# Designing a nanobody against a DUF952 domain-containing protein

The surface this nanobody covers on its target, a DUF952 domain-containing protein from Nitriliruptor, combines a short acidic helix with a nearby strand and loops bearing both acidic and hydrophobic side chains. All structures and outcomes here are computational predictions, not assay results.

Target sequence: MLVEQPVTPILHIAVATEWEAAGSSYAPPAFTEDGFVHCSAPHQIATVADARFAGREDLVVLTIDSTRLTAPVVWEDLADEGQQFPHVYGPIDRTAVLEARPYRPGPDGRFPRPL

Starting nanobody: QVQLVESGGGLVQVGGSLRLSCVVSGSIDIIYRMGWYRQAPGKRREMVADIANSGSTNYAGSVKGRFTISRDNAKKTSYLQMNNVKPEDTGVYYCRLPGPRSYWGQGTQVTVSS

Folding the sequences together gives this model.
Amino acid sequence: MLVEQPVTPILHIAVATEWEAAGSSYAPPAFTEDGFVHCSAPHQIATVADARFAGREDLVVLTIDSTRLTAPVVWEDLADEGQQFPHVYGPIDRTAVLEARPYRPGPDGRFPRPL
Amino acid sequence: QVQLVESGGGLVQVGGSLRLSCVVSGSIDIIYRMGWYRQAPGKRREMVADIANSGSTNYAGSVKGRFTISRDNAKKTSYLQMNNVKPEDTGVYYCRLPGPRSYWGQGTQVTVSS
Repeated sequence: MLVEQPVTPILHIAVATEWEAAGSSYAPPAFTEDGFVHCSAPHQIATVADARFAGREDLVVLTIDSTRLTAPVVWEDLADEGQQFPHVYGPIDRTAVLEARPYRPGPDGRFPRPL
Repeated sequence: QVQLVESGGGLVQVGGSLRLSCVVSGSIDIIYRMGWYRQAPGKRREMVADIANSGSTNYAGSVKGRFTISRDNAKKTSYLQMNNVKPEDTGVYYCRLPGPRSYWGQGTQVTVSS
């Protein structure tokens, strides 16, 4: 008997022009530094956005179906920040991206939770 | 097969210095990040420092200004220079390569005596 697990999307904040310029796979410039793509769970992403992308209006949020990724996803806390984040150890295939939506601060200057 | 071997641990007096090394061997083409972690008795293993492929570094607040991480990409080796050591620095120091299969060394003991 097969037990279906719910799809648990992971999210990635990209610079819109970098996402648009990507071919069949995407990796941000930091990938050459880190060896992985930084991602977030839905409950984590607004805090990440506020901390790292304050005031940016040139972003998209990618909604990623982790089951479609060919690269491994590892939940880890490399910087010892007290919570684990999903790290994708390879480029993101475009076929794993369910949606790319513009992502910008709301009227209060804070990023909204996209999911 | 990838192996990490730490060396350089031992006994050091408070205020002294010690240099740890981690040599990576085996089938690995690119080493993106190399990290040092430590674990004192009864405590969680904690990050001490890491260094990216480019040489960019991160440090735990408790060691900033006292410890320096470096790497020699040709030798596949990471170094942790520990200066002005304190009793709180006592523990087993582990080298780590993060990745889909995270690799850890066996650890090297550092004991700071007064």

Numbering is sequential along each chain and follows no antibody scheme.

At the start, the binder's CDR1 and CDR2 loops face the helix. In CDR1, Y32 lies against target D34 and G35, and R33 forms a salt bridge with target D34. In CDR2, A52 rests against target E33, and S54 hydrogen-bonds to it.

In the binder's CDR3, R96 forms a salt bridge with target E76, P98 meets target L78, and P100 covers target P72 and Y89. Framework residue Y37 hydrogen-bonds to the backbone of target L78.

Each candidate is made from, and compared with, the working design, meaning the best so far. Substitutions are always in the binder.

## The helix-facing loops and their surroundings

What happens with Y to F at position 32, S to T at position 54 and S to G at position 56?

The candidate is predicted to impair binding and has no reliable placement on the target. It removes the hydroxyl from the ring beside target D34 and G35, adds a branch to the side chain bonded to target E33, and trims a residue that only grazes E33. Their separate effects are unknown.

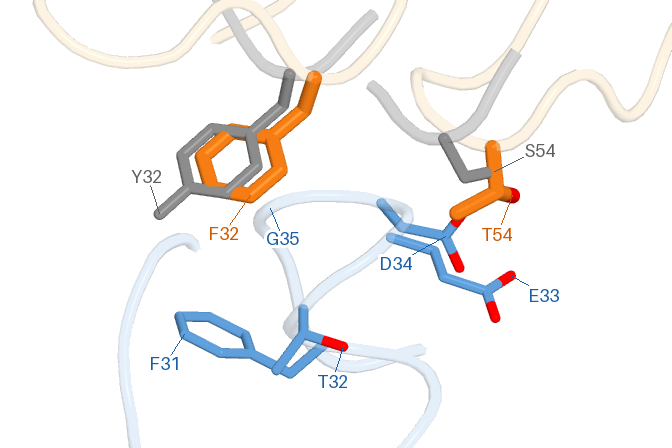
Y to F at position 32 and S to T at position 54 near target T32, E33 and D34, with old side chains gray, new ones orange and target residues blue. These views use one predicted model apiece and draw its polar contacts as dashes; some don't hold up in repeat predictions, and the text doesn't count them.

How does the design fare with D to P at position 29 in CDR1 and R to E at position 101 in CDR3?

The modelled interface improves, and both substitutions enter the working design. Neither position touches the target consistently before or after, although binder S54 gains a backbone hydrogen bond to target E33. Proline may restrict CDR1's shape, but the contacts do not establish a cause.

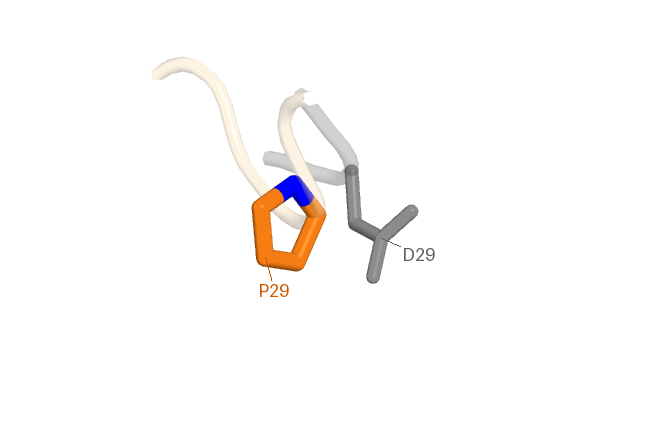
D to P at position 29, with no target residue close enough to be drawn.

What does N to G at position 53 do?

It is predicted to be harmless but brings no gain, so the working design keeps N53. The asparagine only brushes target T32 and E33, whereas glycine makes a backbone-to-backbone hydrogen bond with E33. This CDR2 side chain appears dispensable at this stage.

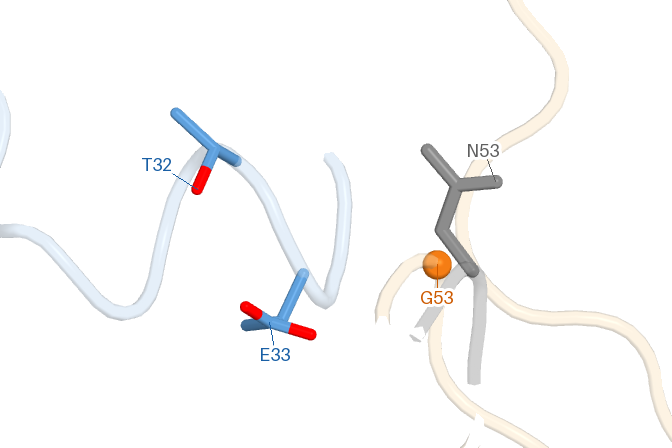
N to G at position 53 beside target T32 and E33.

What follows from A to I at position 52, N to D at position 53 and G to Y at position 99?

The modelled interface deteriorates sharply, leaving no dependable pose. The original residues make only glancing contacts: A52 with target E33, N53 with target T32 and E33, and G99 with target Y89. The larger side chains may not fit, or aspartate may be repelled by the acidic helix.

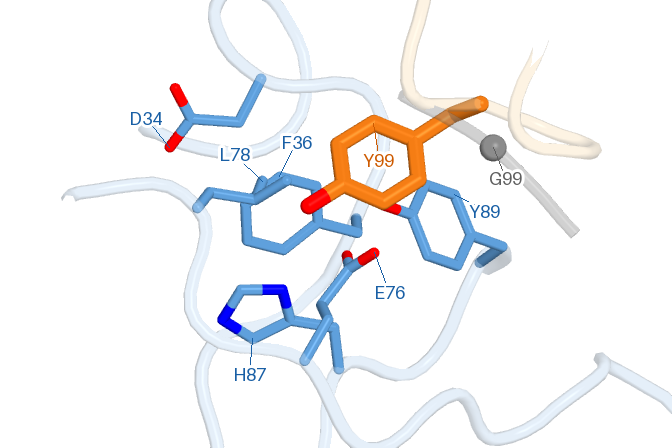
G to Y at position 99, laid onto the earlier design's pose, near target D34, E76 and Y89.

What is the effect of R to V at position 33 with N to I at position 53?

The pair is predicted to be very harmful, and its placement is uncertain. Valine cannot reproduce arginine's salt bridge with target D34, while isoleucine puts a branched hydrophobic group beside target T32 and E33. Losing the charge pair is a plausible cause, though it is not isolated.

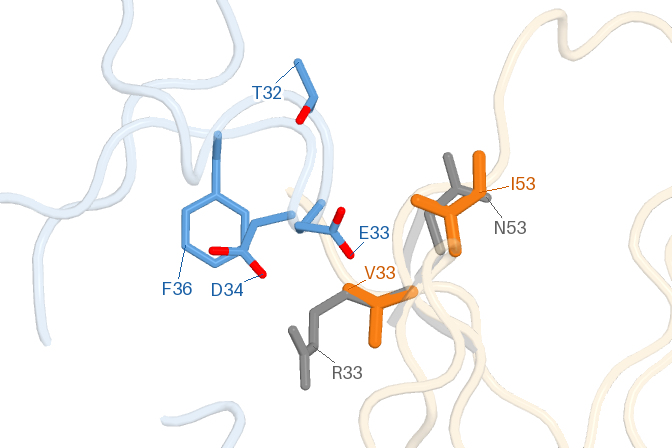
R to V at position 33 and N to I at position 53, overlaid on the earlier pose, near target T32, E33 and D34.

What about Y to N at position 32, R to K at position 33 and P to Y at position 98?

Together they are predicted to impair binding, with no clear bound arrangement. The ring spanning target T32 through G35 is removed, and a bulky side chain replaces the proline against target L78. Lysine preserves the charge that pairs with target D34, but that is insufficient in this combination.

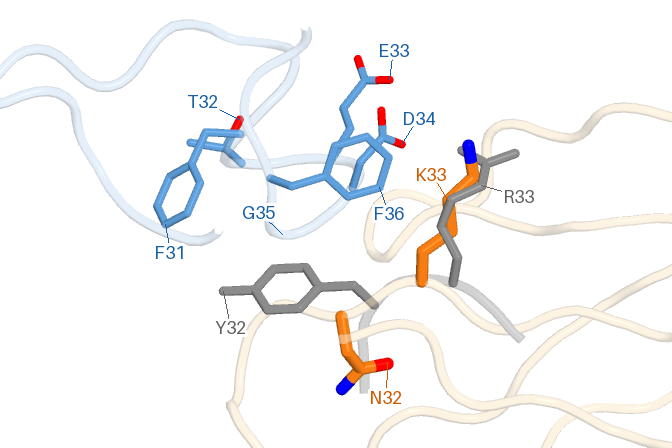
Y to N at position 32 and R to K at position 33 near target T32, E33, D34 and G35.

How does Y to R at position 32 fare by itself?

It is predicted to impair binding severely, and no trustworthy pose emerges. Arginine might seem suited to an acidic helix, but tyrosine lays a broad, rigid face across target T32 through G35. That shape probably matters more here than an added positive charge.

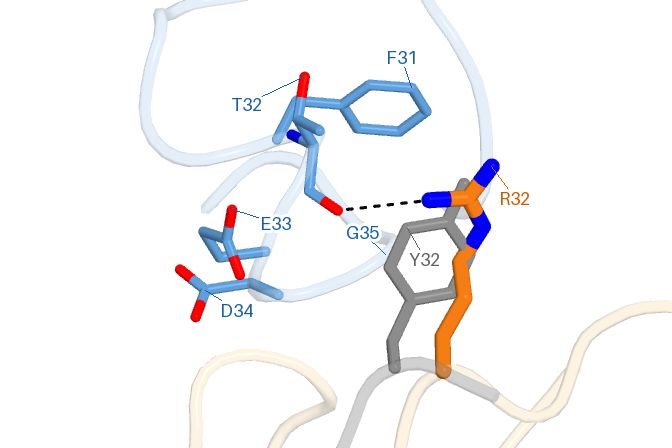
Y to R at position 32 beside target F31 through G35.

## CDR3 together with the helix contacts

What comes of Y to I at position 32, G to W at position 99 and P to L at position 100?

The modelled interface deteriorates greatly, and the new contacts cannot be assigned. Besides losing its ring against the helix, the binder gives up the proline on target P72 and Y89 and the glycine skimming Y89. CDR3 may need that compact turn, though the CDR1 substitution could also be responsible.

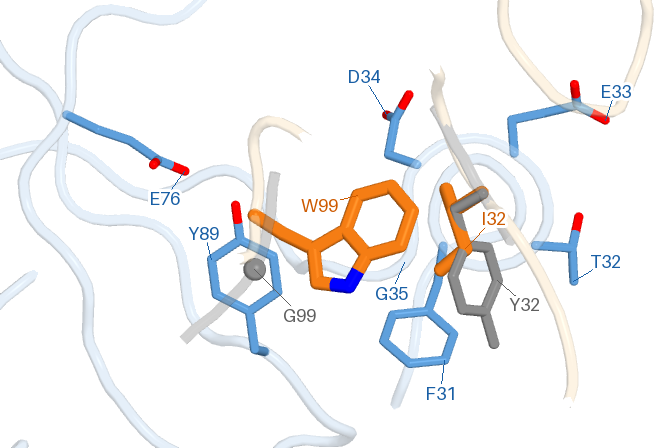
Y to I at position 32 and G to W at position 99, overlaid on the earlier pose, near target D34, G35, E76 and Y89.

How do Y to R at position 32, S to Y at position 54 and R to V at position 96 affect the design?

They are predicted to be very harmful, leaving the binder without a settled position. The substitution at position 32 is already damaging alone. Replacing the serine bonded to target E33 and the arginine paired with target E76 may add to the harm, but this candidate cannot show that.

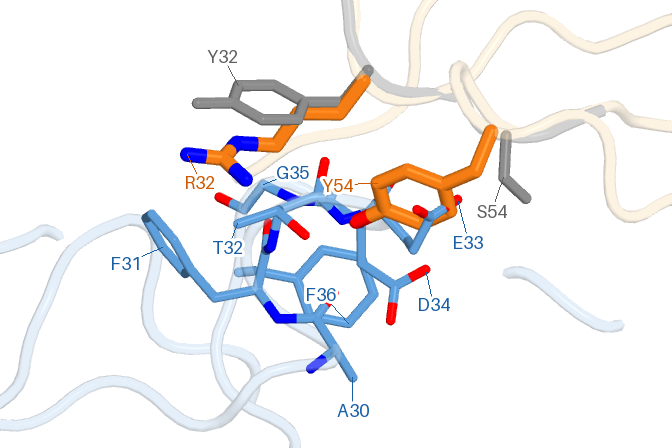
Y to R at position 32 and S to Y at position 54, overlaid on the earlier pose, near target T32, E33 and D34.

What happens with Y to N at position 32, S to K at position 54 and P to F at position 100?

This set is predicted to impair binding greatly and yields no credible pose. It alters the packing along the helix, the hydrogen bonding to target E33 and the fit against target P72 and Y89. Any attraction between lysine and the acidic surface seems unable to compensate.

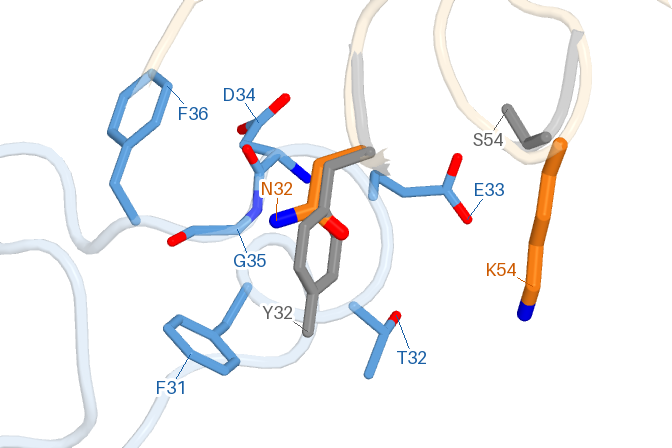
Y to N at position 32 and S to K at position 54, overlaid on the earlier pose, near target T32 through G35.

## CDR2 and its neighbours at target T32 and E33

What does S to L at position 54 do?

It is predicted to improve binding, and L54 joins the working design. Serine's side-chain hydrogen bond to target E33 disappears, but the backbone bond remains, and leucine settles against target T32 and E33. Even polar residues offer carbon surfaces, here threonine's methyl group and glutamate's methylenes, which leucine probably covers well.

Nearby, binder N53 gains hydrogen bonds to the backbones of target T32 and E33, while binder Y32 stops packing against E33. In the framework, the backbone of M47 gains a hydrogen bond to target D80.

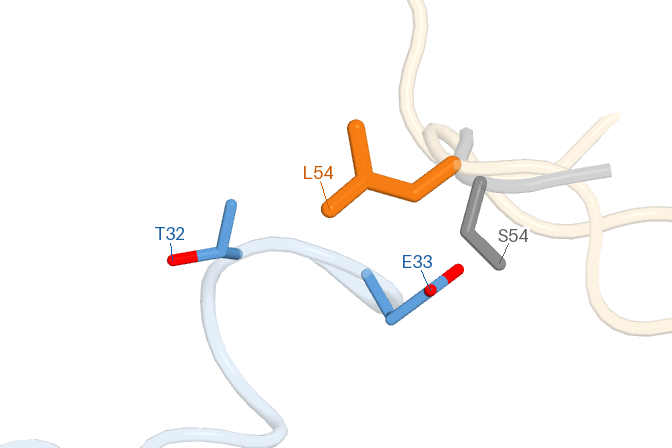
S to L at position 54 beside target T32 and E33.

And what of L to N at position 54?

The modelled interface deteriorates sharply. Asparagine keeps the backbone hydrogen bond and packing with target E33 but loses the contact with target T32. Binder N53 also loses its bond to the T32 backbone, suggesting that engaging this threonine is an important part of leucine's contribution.

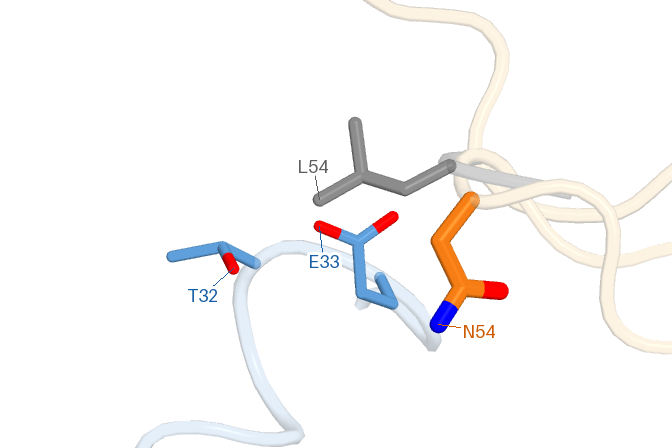
L to N at position 54 beside target T32 and E33.

How does the design respond to R to I at position 33 and L to P at position 54?

The pair is predicted to be very harmful, with no reliable bound structure. Isoleucine replaces an arginine that lies against target D34 and F36 and forms a salt bridge with D34. Proline lacks both leucine's reach and a backbone NH, so it may disrupt the packing on target T32 and the bond to target E33.

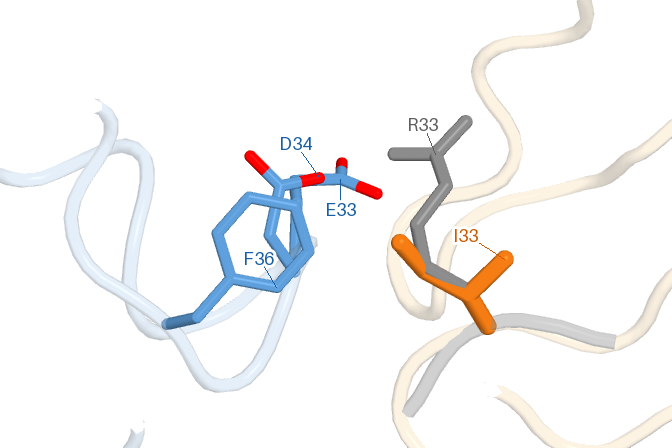
R to I at position 33, overlaid on the earlier pose, near target E33, D34 and F36.

What is the effect of L to I at position 54?

It is predicted to impair binding severely, and the binder can no longer be placed with confidence. Isoleucine matches leucine in size and is similarly hydrophobic, but branches closer to the backbone. The fit against target T32 and E33 therefore appears to depend on shape.

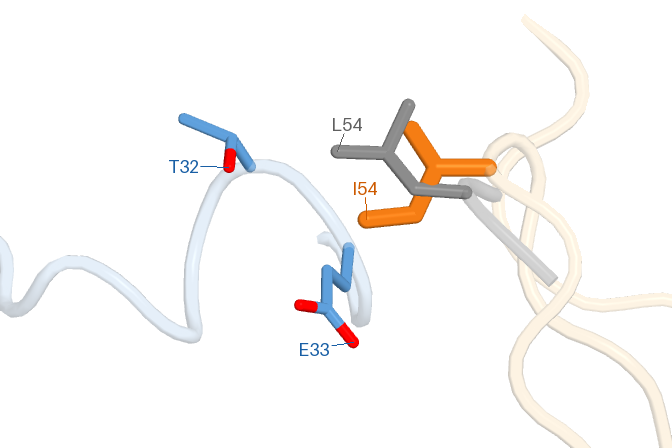
L to I at position 54 beside target T32 and E33.

What follows from R to Q at position 33, L to I at position 54 and R to K at position 96?

The modelled interface deteriorates greatly, and its geometry is unresolved. Isoleucine alone could account for that. Glutamine also removes the charge paired with target D34, while binder R96 only brushes target E76 and L78 in the working design, so little can be concluded about lysine there.

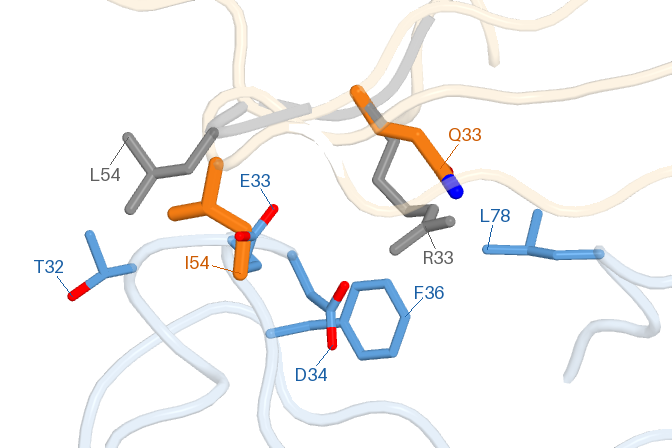
R to Q at position 33 and L to I at position 54, overlaid on the earlier pose, near target T32, E33, D34 and F36.

How does G to H at position 55 fare?

It is predicted to be harmful. Both residues make only marginal contact with target E33, but with histidine present, neighbouring binder L54 loses its packing against target T32. Glycine may permit a turn that holds the leucine in place.

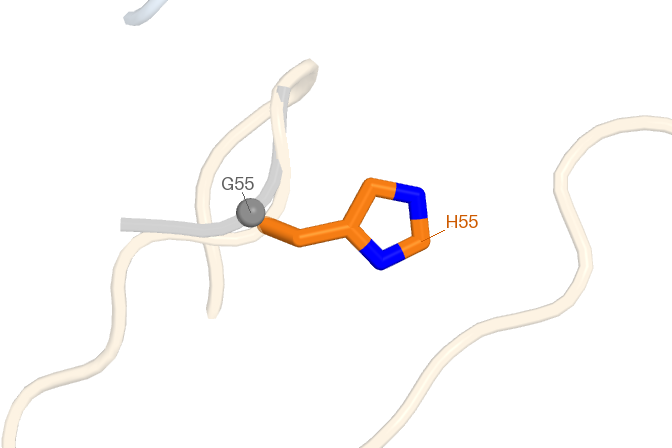
G to H at position 55, with no target residue close enough to be drawn.

What comes of I to V at position 31, A to G at position 52 and N to K at position 53?

The combination is predicted to be helpful, and all three enter the working design. Position 31 has no steady target contact either way, and glycine touches target E33 more lightly than alanine does. Lysine gives up asparagine's bond to the backbone of target T32 but keeps the backbone bonds and packing with E33.

Elsewhere, the backbones of binder S56 and G99 gain hydrogen bonds to target E33 and Y89 respectively, and binder P100 reaches target V74. A smaller residue 52 may let the loops settle, and lysine may suit the acidic surroundings, but no single substitution can be credited.

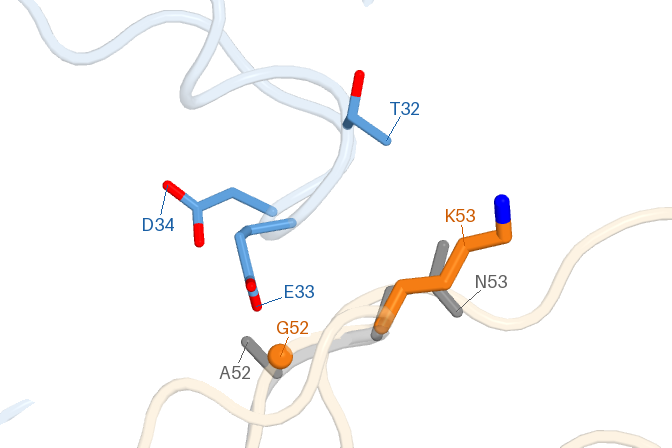
N to K at position 53 and A to G at position 52 near target T32, E33 and D34.

## The whole interface

This working design is the best overall, with a confidently modelled interface and much better predicted binding than the start. It carries P29, V31, G52, K53, L54 and E101.

Final nanobody: QVQLVESGGGLVQVGGSLRLSCVVSGSIPIVYRMGWYRQAPGKRREMVADIGKLGSTNYAGSVKGRFTISRDNAKKTSYLQMNNVKPEDTGVYYCRLPGPESYWGQGTQVTVSS

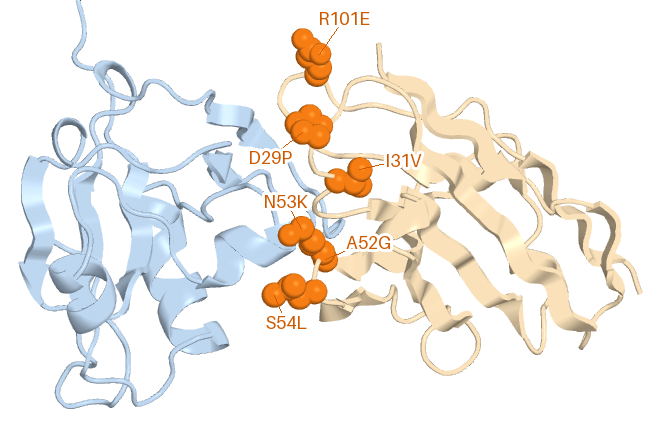
The whole final complex, with the target pale blue, the binder pale orange and side chains that differ from the start as orange spheres.

At the helix, the predictions favor tyrosine at binder position 32, lying across target T32, D34 and G35, and arginine at 33, forming salt bridges with target E33 and D34. In CDR2 they favor leucine at 54 against target T32 and E33, glycine at 55, and a loop shape that lets the backbones of 53, 54 and 56 hydrogen-bond to target E33. Glycine at 52 and lysine at 53 are supported only as part of a combination.

Across the strand and loops, the favored design pairs binder R96 with target E76. Its compact P98, G99 and P100 segment covers target L78, Y89, P72 and V74. Like R33, these binder residues are only ever replaced alongside others, so their individual needs are less certain. The unchanged framework also contributes, with Y37 bonding to the backbone of target L78, and R44 and M47 engaging target D80.

The predictions argue against arginine at binder position 32, asparagine or isoleucine at 54, and histidine at 55. More tentatively, they argue against replacing R33 or adding bulk at 98 through 100. On this acidic surface, they favor well-placed positive charges, closely fitting side chains and a backbone free to make hydrogen bonds.